A cysteine flanked by two others, one adjacent and one almost so, marks the binding site on this DUF1858 domain-containing protein from Desulfobacter. The three sit in a loop that continues to a leucine and a phenylalanine, and neighboring helices supply the rest of the site. The binder is a nanobody. Every structure and every effect on binding described here comes from a prediction model, and none is measured.

Target sequence: MTDKSENSSSTGAIEPGMTVLDIVSTYSATQEVFKRWDDKAGECICCNALFEPLETVSEKYNLDLSALVQELKKAADNCRNRINP

Starting nanobody: QVQLVESGGGSVQAGGSLRLSCAASGRTEHIFLMAWFRQAPGKERENVAVIFRETGVTYYAESVKGRFTISRDNAKNTVYLQMNSLKPEDTAVYYCAAVSVWRDSSGNKQYEMYWGQGTQVTVSS

Modelled complex:
């Protein structure tokens, strides 16, 4: 598993070290982003890489990590899921 | 502490259909998604389908798209897998899984994955 917990409080705080699960559980709108990216990956990312960090996912599927992060951040900005404990 | 109980497995000829059920009990309020996995003899366990509890968004392995449908009944904390157009290569033990997600007292996100006992599906040619 990843080696740290991080208390990020800002909207769009998506980092390459976060797992697919971390992202989709924090920002529900990102679930549809991954569904769109399955075409580029050639398979279901959430089925096969749910517990993997984004950087691992990008390497596994030869995806543009910067573009993926940017789309995820955009979807997260439309989500009211602010984590501020 | 989530318990998962699968049912609906069995034997069927190729081209047939089966419907699996998985009922969750215990501390189900944190369940974020439920999924079906399968493991054929001598092969690694593989994810078959995922459903997110709140949104109902679904995902499928490429090998089952168009043939399998995952669905949910949130009131019963139950998920289903409708398996149509079954092939001999679908023969496997099918496992229900649930992933719970919550925040601990420090605000850090935690998760736990739970598994059912598995149910055998056998598809003969």
């Amino acid at each position: 598993m990843t080696d740290k917990s991080e208390n990020s409080s800002s909207t769009g705080a998506i980092e390459p070290g976060m797992t697919v699960l971390d992202i989709v559980s924090t920002y529900s709108a990102t679930q549809e982003v991954f569904k769109r990216w399955d075409d580029k990956a050639g398979e279901c990312i959430c089925c096969n890489a749910l517990f993997e960090p984004l950087e691992t996912v990008s390497e596994k599927y030869n995806l543009d990590l910067s573009a993926l992060v940017q789309e995820l951040k955009k979807a997260a900005d439309n989500c009211r899921n602010r984590i501020n404990p | 502490q989530v318990q998962l109980v699968e049912s609906g497995g069995g034997s069927v000829q190729a081209g047939g259909s089966l419907r699996l059920s998985c009922a969750a009990s215990g501390r189900t309020e944190h369940i974020f998604l439920m999924a079906w996995f399968r493991q054929a003899p001598g092969k690694e366990r593989e994810n078959v389908a995922v459903i997110f509890r709140e949104t109902g968004v679904t995902y499928y392995a490429e090998s089952v798209k168009g043939r399998f449908t995952i669905s949910r009944d949130n009131a019963k904390n139950t998920v289903y897998l409708q398996m149509n157009s079954l092939k001999p290569e679908d023969t496997a033990v099918y496992y229900c899984a649930a992933v719970s997600v919550w925040r601990d007292s420090s605000g850090n996100k935690q998760y736990e994955m739970y598994w059912g006992q598995g149910t055998q599906v056998t598809v003969s040619s």

Numbering runs sequentially along each chain and follows no antibody scheme. In the starting design, the binder's CDR1 sets Phe32 against target Leu21, Val24 and Ser25. CDR2 reaches from target Gln31 and Lys35 to the cysteines, while CDR3 covers target Leu21, Ser25, Thr26 and Phe51. All mutations are in the binder, and each variant is built on the running best and compared with it.

Now, when it comes to F32W with Y59I, predicted binding gets far worse. The starting Tyr59, in CDR2, lies against target Lys35, Cys44 and Cys46 and hydrogen bonds to the backbone of Gln31 and Lys35. With that ring removed and a bulkier one at position 32, the model cannot place the binder reliably. There are no new contacts to interpret, and this variant cannot divide the blame between its mutations.

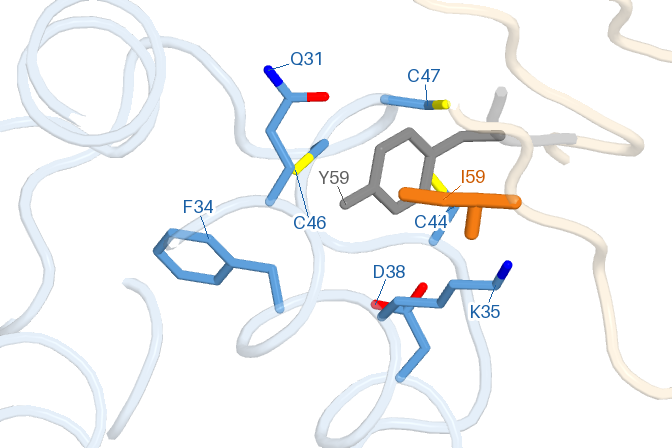
Y59I near target Gln31, Lys35, Cys44 and Cys46, with the old side chain in gray, the new one in orange and target residues in blue. The close-ups each come from a single predicted structure, whose polar contacts are dashed; the text counts only contacts that most of the models share.

Flag on N108R with K109L: a predicted affinity gain. Both are in CDR3, where position 108 makes no lasting contact as either asparagine or arginine. Lys109 hydrogen bonds to target Ser25 and Thr26, whereas Leu109 rests on Leu21 and Asp22. Binder Arg103 picks up a hydrogen bond to Thr26, while Val99 loses target Leu21 and Val101 loses Ser25. Covering one leucine with another is a plausible source of the gain, though neither mutation is isolated here. Both are carried forward in the new running best.

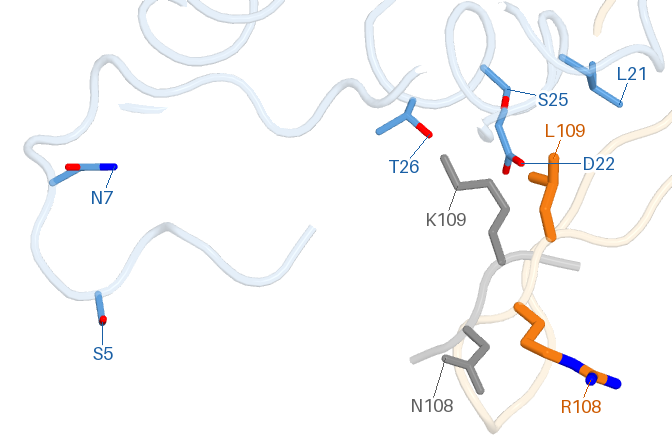
N108R and K109L, shown with target Leu21, Asp22, Ser25 and Thr26.

As a result of R103D with Y111Q, both in CDR3, much of the predicted affinity is lost. Asp103 forms a salt bridge with target Arg82 in place of the arginine's hydrogen bond to Thr26. Tyr111 touches both target Leu21 and Phe51, but Gln111 keeps only Leu21. Binder Val57 also leaves target Glu32, and Leu109 leaves Asp22. The new charge pair evidently does not make up for what is given away.

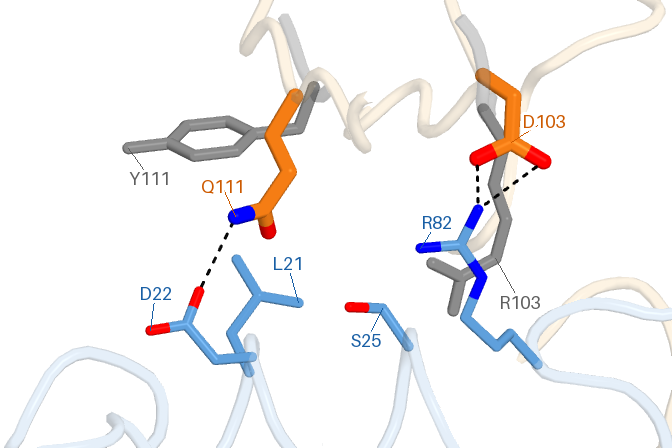
R103D and Y111Q with target Leu21, Asp22, Ser25 and Arg82, the old binder laid onto the new pose.

It would seem that R103D alone leaves predicted affinity lower. The hydrogen bond to target Thr26 disappears, and this time the aspartate finds no stable partner. Arginine is long and donates hydrogen bonds, while aspartate is short and accepts them, so the loss may reflect reach as well as charge.

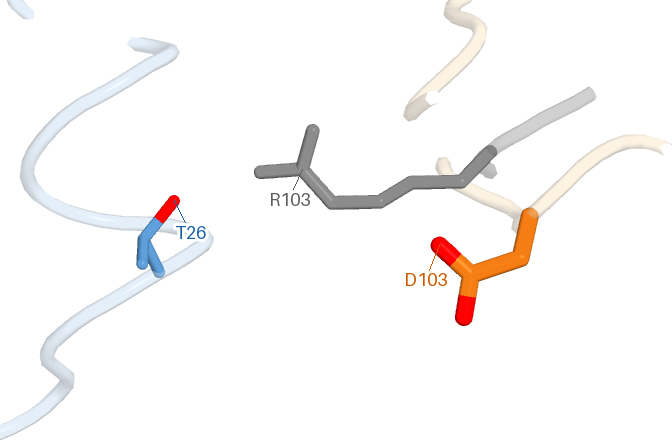
R103D, shown with target Thr26.

Y111Q on its own is predicted to be unfavorable. Gln111 still touches target Leu21 and Phe51, and binder Tyr59 even regains a hydrogen bond to the backbone of Lys35. The partners at position 111 are unchanged, so the likely difference is the quality of the packing: a polar amide is a poorer cover than an aromatic ring for these hydrophobic side chains. Each half of the previous pair is therefore harmful by itself, and the running best keeps Arg103 and Tyr111.

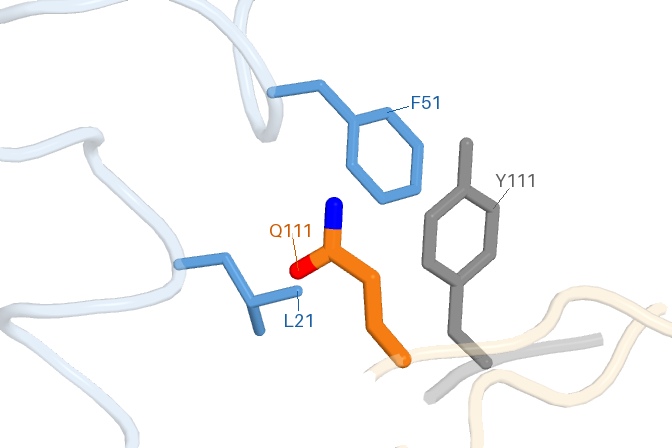
Y111Q, shown with target Leu21 and Phe51.

When it comes to Y59K, predicted binding gets far worse. In the running best, Tyr59 hydrogen bonds to the backbone of target Gln31 and lies against Lys35, Asp38, Cys44 and Cys46. With lysine, no dependable arrangement of the complex emerges. Although Asp38 offers an opposite charge nearby, a flexible, charged chain is probably a poor substitute for a flat ring between a target lysine and the cysteines.

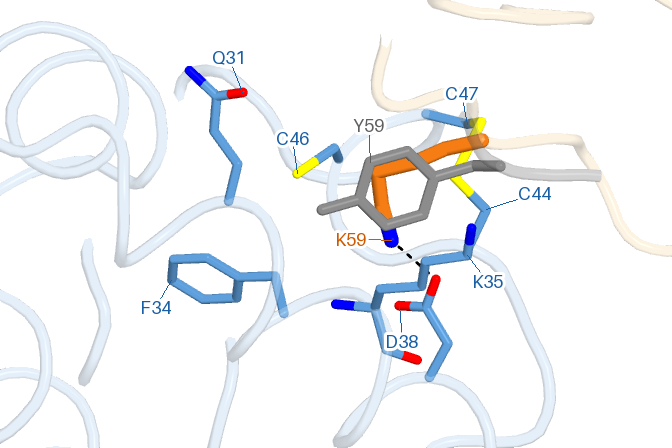
Y59K, shown with target Gln31, Lys35, Asp38, Cys44 and Cys46.

Flag on V99I with Y111Q: a predicted affinity loss. Val99, in CDR3, only grazes target Leu50, and the larger isoleucine reaches Phe51. Meanwhile Gln111 retains Leu21 but lets go of Phe51, and binder Arg103 loses its hydrogen bond to Thr26. Since Y111Q is already unfavorable alone, this shows only that Ile99 does not rescue it.

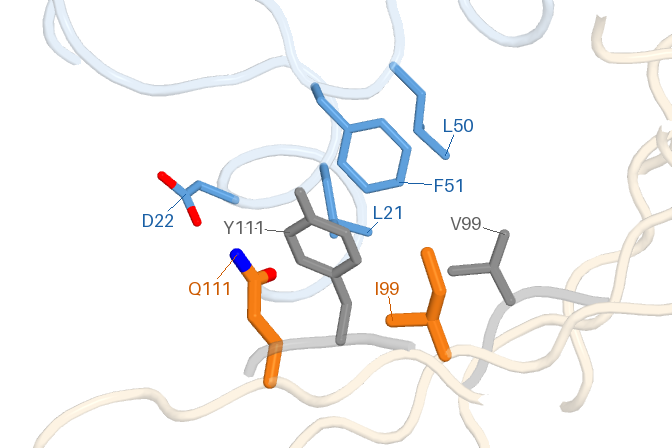
V99I and Y111Q, shown with target Leu21, Asp22, Leu50 and Phe51.

As a result of F32Y, predicted affinity falls sharply. The added hydroxyl lets this CDR1 residue hydrogen bond to target Gln31 and the backbone of Val24. The ring stays on Val24 and Ser25 but leaves Leu21, and binder Val57 loses its hold on target Gln31 and Glu32. One reading is that making room for the hydroxyl disturbs the neighboring CDR2 packing, at a cost the new hydrogen bonds cannot repay.

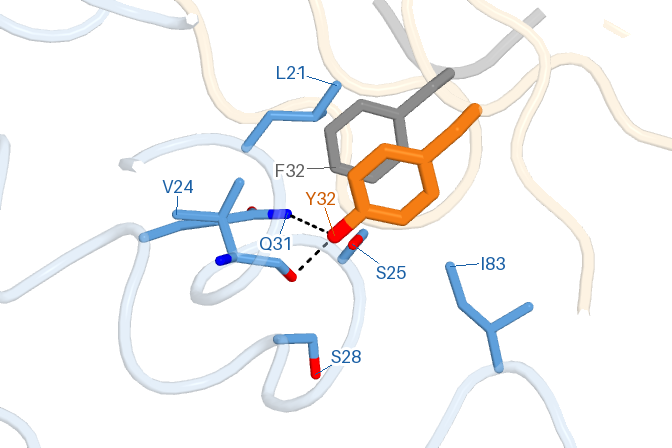
F32Y, shown with target Leu21, Val24, Ser25 and Gln31.

It would seem that Y59F leaves predicted affinity higher. Removing the hydroxyl gives up the hydrogen bond to the backbone of target Gln31 and the contact with Asp38, while the ring stays on Lys35, Cys44 and Cys46. This suggests that the ring is the useful part, suited to the cysteine sulfurs and the hydrocarbon stem of the lysine. The hydroxyl may cost more to strip of water than it earns. Phe59 joins the running best.

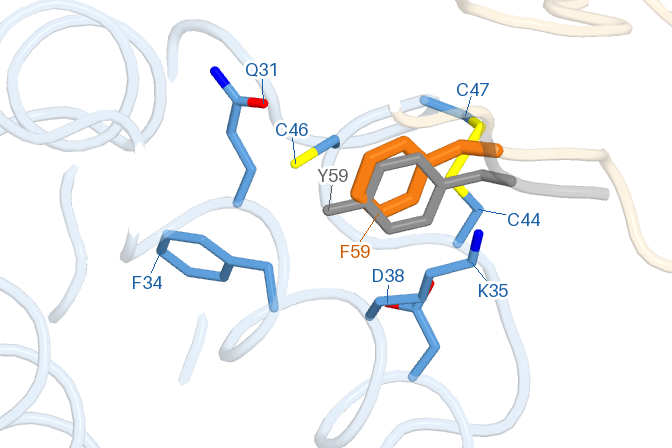
Y59F, shown with target Gln31, Lys35, Asp38, Cys44 and Cys46.

For F32L, the prediction is favorable. Phe32 touches target Leu21, Val24 and Ser25, whereas the smaller leucine keeps only Ser25. A reduced footprint does not itself explain a gain. Taken with the tyrosine result, it may mean that space against this helix is tight and a compact side chain lets the rest of the binder sit better. Leu32 is carried forward.

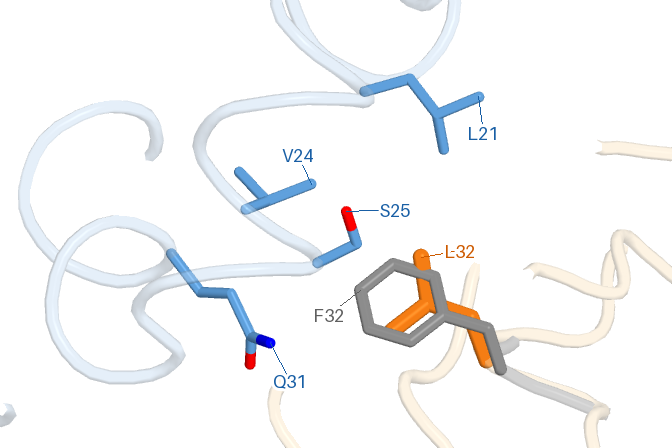
F32L, shown with target Leu21, Val24, Ser25 and Gln31.

With V99Y, predicted binding stays about where it was. Val99 only brushes target Leu21 and Leu50, while tyrosine settles against Leu50 and Phe51. At the same time, binder Val101, which by now touches target Leu21, loses that contact. The hydrophobic gain and loss may roughly cancel, and the running best keeps its valine.

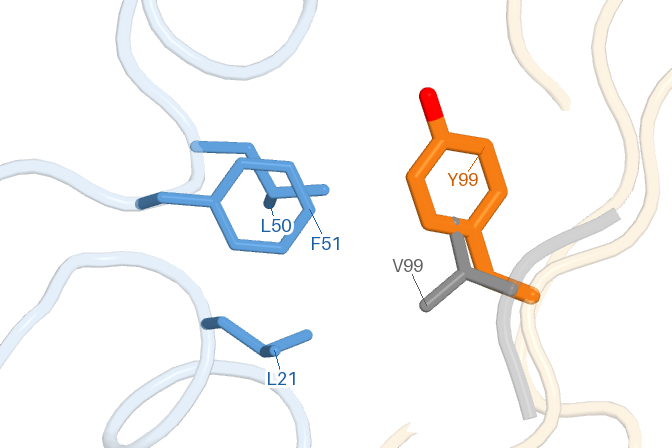
V99Y, shown with target Leu21, Leu50 and Phe51.

Flag on R108V: probably no real change in predicted affinity. Neither side chain holds a steady contact with the target, which fits a CDR3 position indifferent to charge and size. It also suggests that K109L supplied the earlier gain when paired with N108R, although K109L is never tested alone. Arg108 stays.

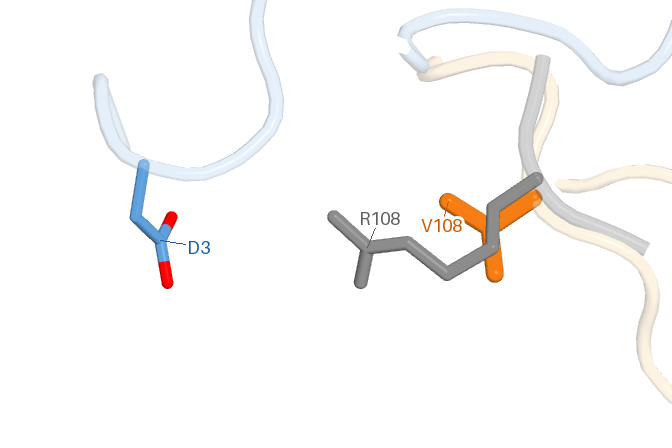
R108V, shown with target Asp3.

As a result of F52W with Y111P, a large amount of predicted affinity is lost. In CDR2, Trp52 keeps the phenylalanine's contacts with target Val24 and Gln31 and extends to Cys46. In CDR3, Pro111 touches Leu21 but no longer Phe51. Binder Val57 also loses target Gln31, and Arg103 loses its hydrogen bond to Thr26. Proline removes a useful ring and constrains the backbone, while tryptophan could crowd its neighbors. Either or both may be responsible.

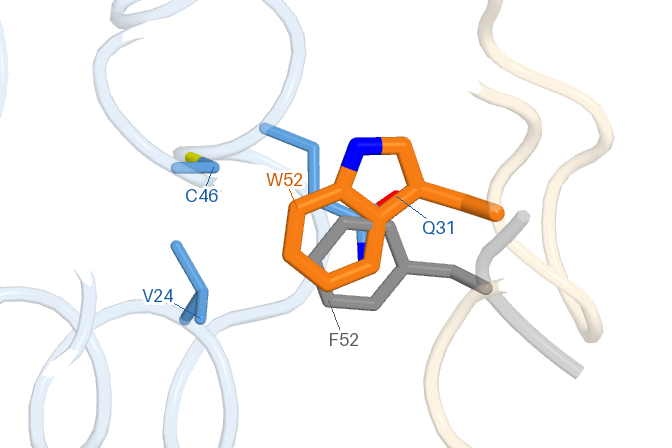
F52W, shown with target Val24, Gln31 and Cys46.

It would seem that L32W leaves predicted affinity far lower. For all its extra bulk, tryptophan packs only on target Ser25, as leucine does, and binder Val57 comes away from target Glu32. Those small contact changes hardly account for so large a drop, but the direction agrees with limited room at position 32.

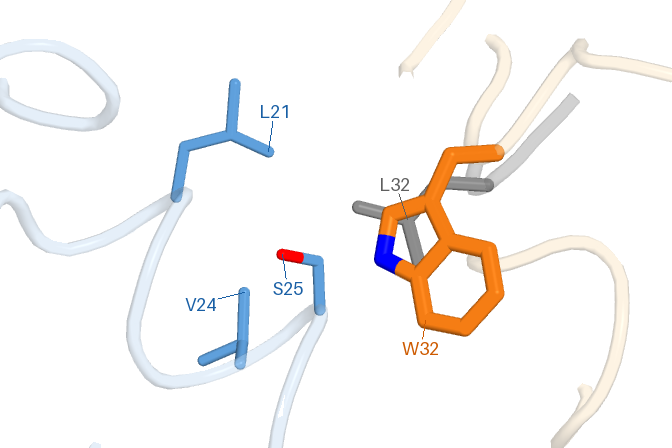
L32W, shown with target Leu21, Val24 and Ser25.

For L109I, the prediction is essentially no effect. Leucine sits against target Leu21 and Asp22, while isoleucine, which branches closer to the backbone, only skims Asp22, Ser25 and Thr26. Close packing on Leu21 from this position therefore looks dispensable. The earlier gain may owe more to replacing lysine with an uncharged, hydrophobic residue than to that particular contact. Leu109 is retained.

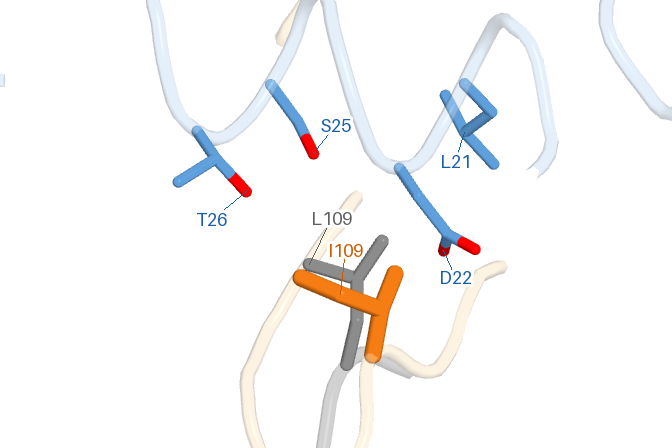
L109I, shown with target Leu21, Asp22, Ser25 and Thr26.

Now, when it comes to L32Y, predicted binding gets much worse. Tyrosine adds packing on target Val24 to the Ser25 contact and again hydrogen bonds to Gln31 and the Val24 backbone. Again, binder Val57 loses target Gln31. Seeing the same pattern on a second background strengthens the inference that a long aromatic residue here interferes with how CDR2 meets the helix.

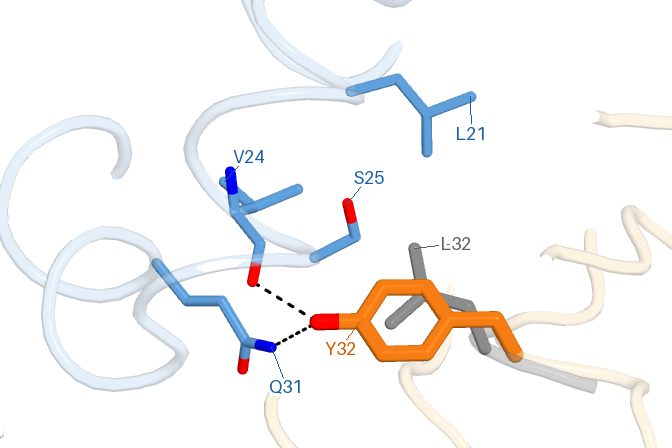
L32Y, shown with target Leu21, Val24, Ser25 and Gln31.

Flag on F59W: a large predicted affinity loss. Phe59 spans target Lys35, Cys44 and Cys46. Tryptophan keeps Cys44 and reaches Cys47, but abandons Lys35 and Cys46. Being aromatic is apparently not enough, since the larger ring system no longer bridges the helix and the cysteine loop as both phenylalanine and tyrosine do.

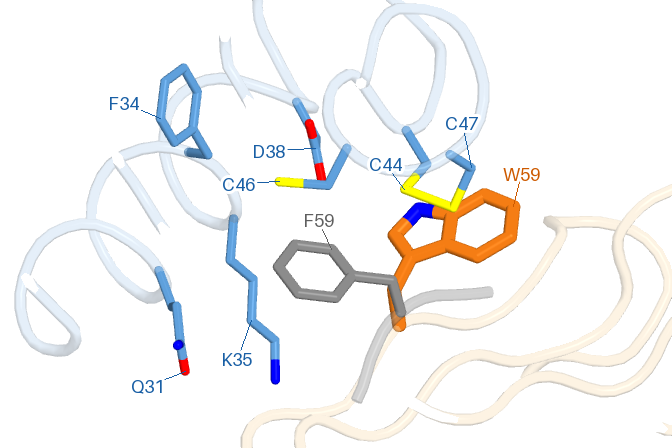
F59W, shown with target Lys35, Cys44, Cys46 and Cys47.

As a result of V50T, predicted affinity is neither clearly gained nor lost. Val50, in CDR2, rests against target Cys47. Threonine has a similar shape, with a hydroxyl in place of a methyl, and makes only a glancing contact, while binder Phe59 now also touches Cys47. That added packing may offset the looser fit. The mutation is not carried forward.

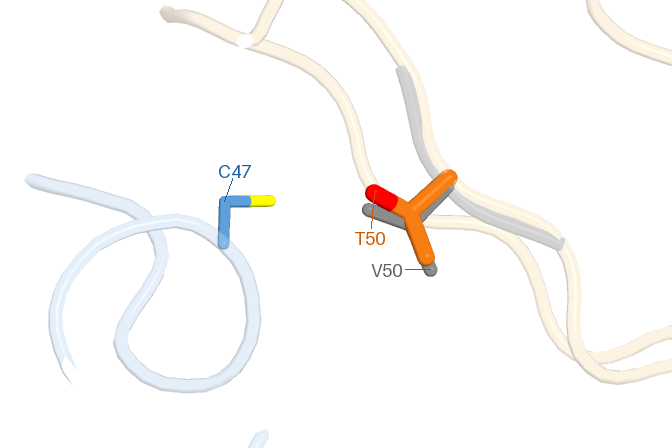
V50T, shown with target Cys47.

The best design overall carries F32L, Y59F, N108R and K109L. It is predicted to bind far better than the starting nanobody, and its interface is modelled with confidence.

Final nanobody: QVQLVESGGGSVQAGGSLRLSCAASGRTEHILLMAWFRQAPGKERENVAVIFRETGVTFYAESVKGRFTISRDNAKNTVYLQMNSLKPEDTAVYYCAAVSVWRDSSGRLQYEMYWGQGTQVTVSS

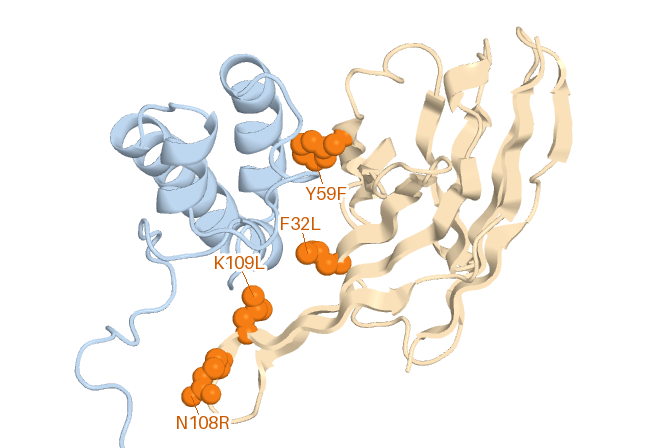
The final complex, with the target in pale blue, the binder in pale orange and the side chains that differ from the start as orange spheres.

On this target, the predictions favor closely sized hydrophobic side chains at a few binder positions. Position 59 does best with phenylalanine bridging target Lys35, Cys44 and Cys46, and poorly with lysine or tryptophan. Position 32 does best with a compact leucine against target Ser25, and poorly with tyrosine or tryptophan. In CDR3, the favored arrangement is Tyr111 across target Leu21 and Phe51, Arg103 reaching Thr26, and leucine or isoleucine at 109. Glutamine at 111 and aspartate at 103 are best avoided.

Binder Phe52, Thr55 and Val57 gather around target Gln31, and the backbone of Thr58 hydrogen bonds to Lys35. None of them is tested alone, but lost Val57 packing accompanies several of the largest predicted drops, so it seems worth protecting. Positions 50, 99 and 108 tolerate the single mutations tried. Throughout, an added hydrogen bond, salt bridge or larger ring is no guarantee of better predicted binding, especially when the packing around it gives way.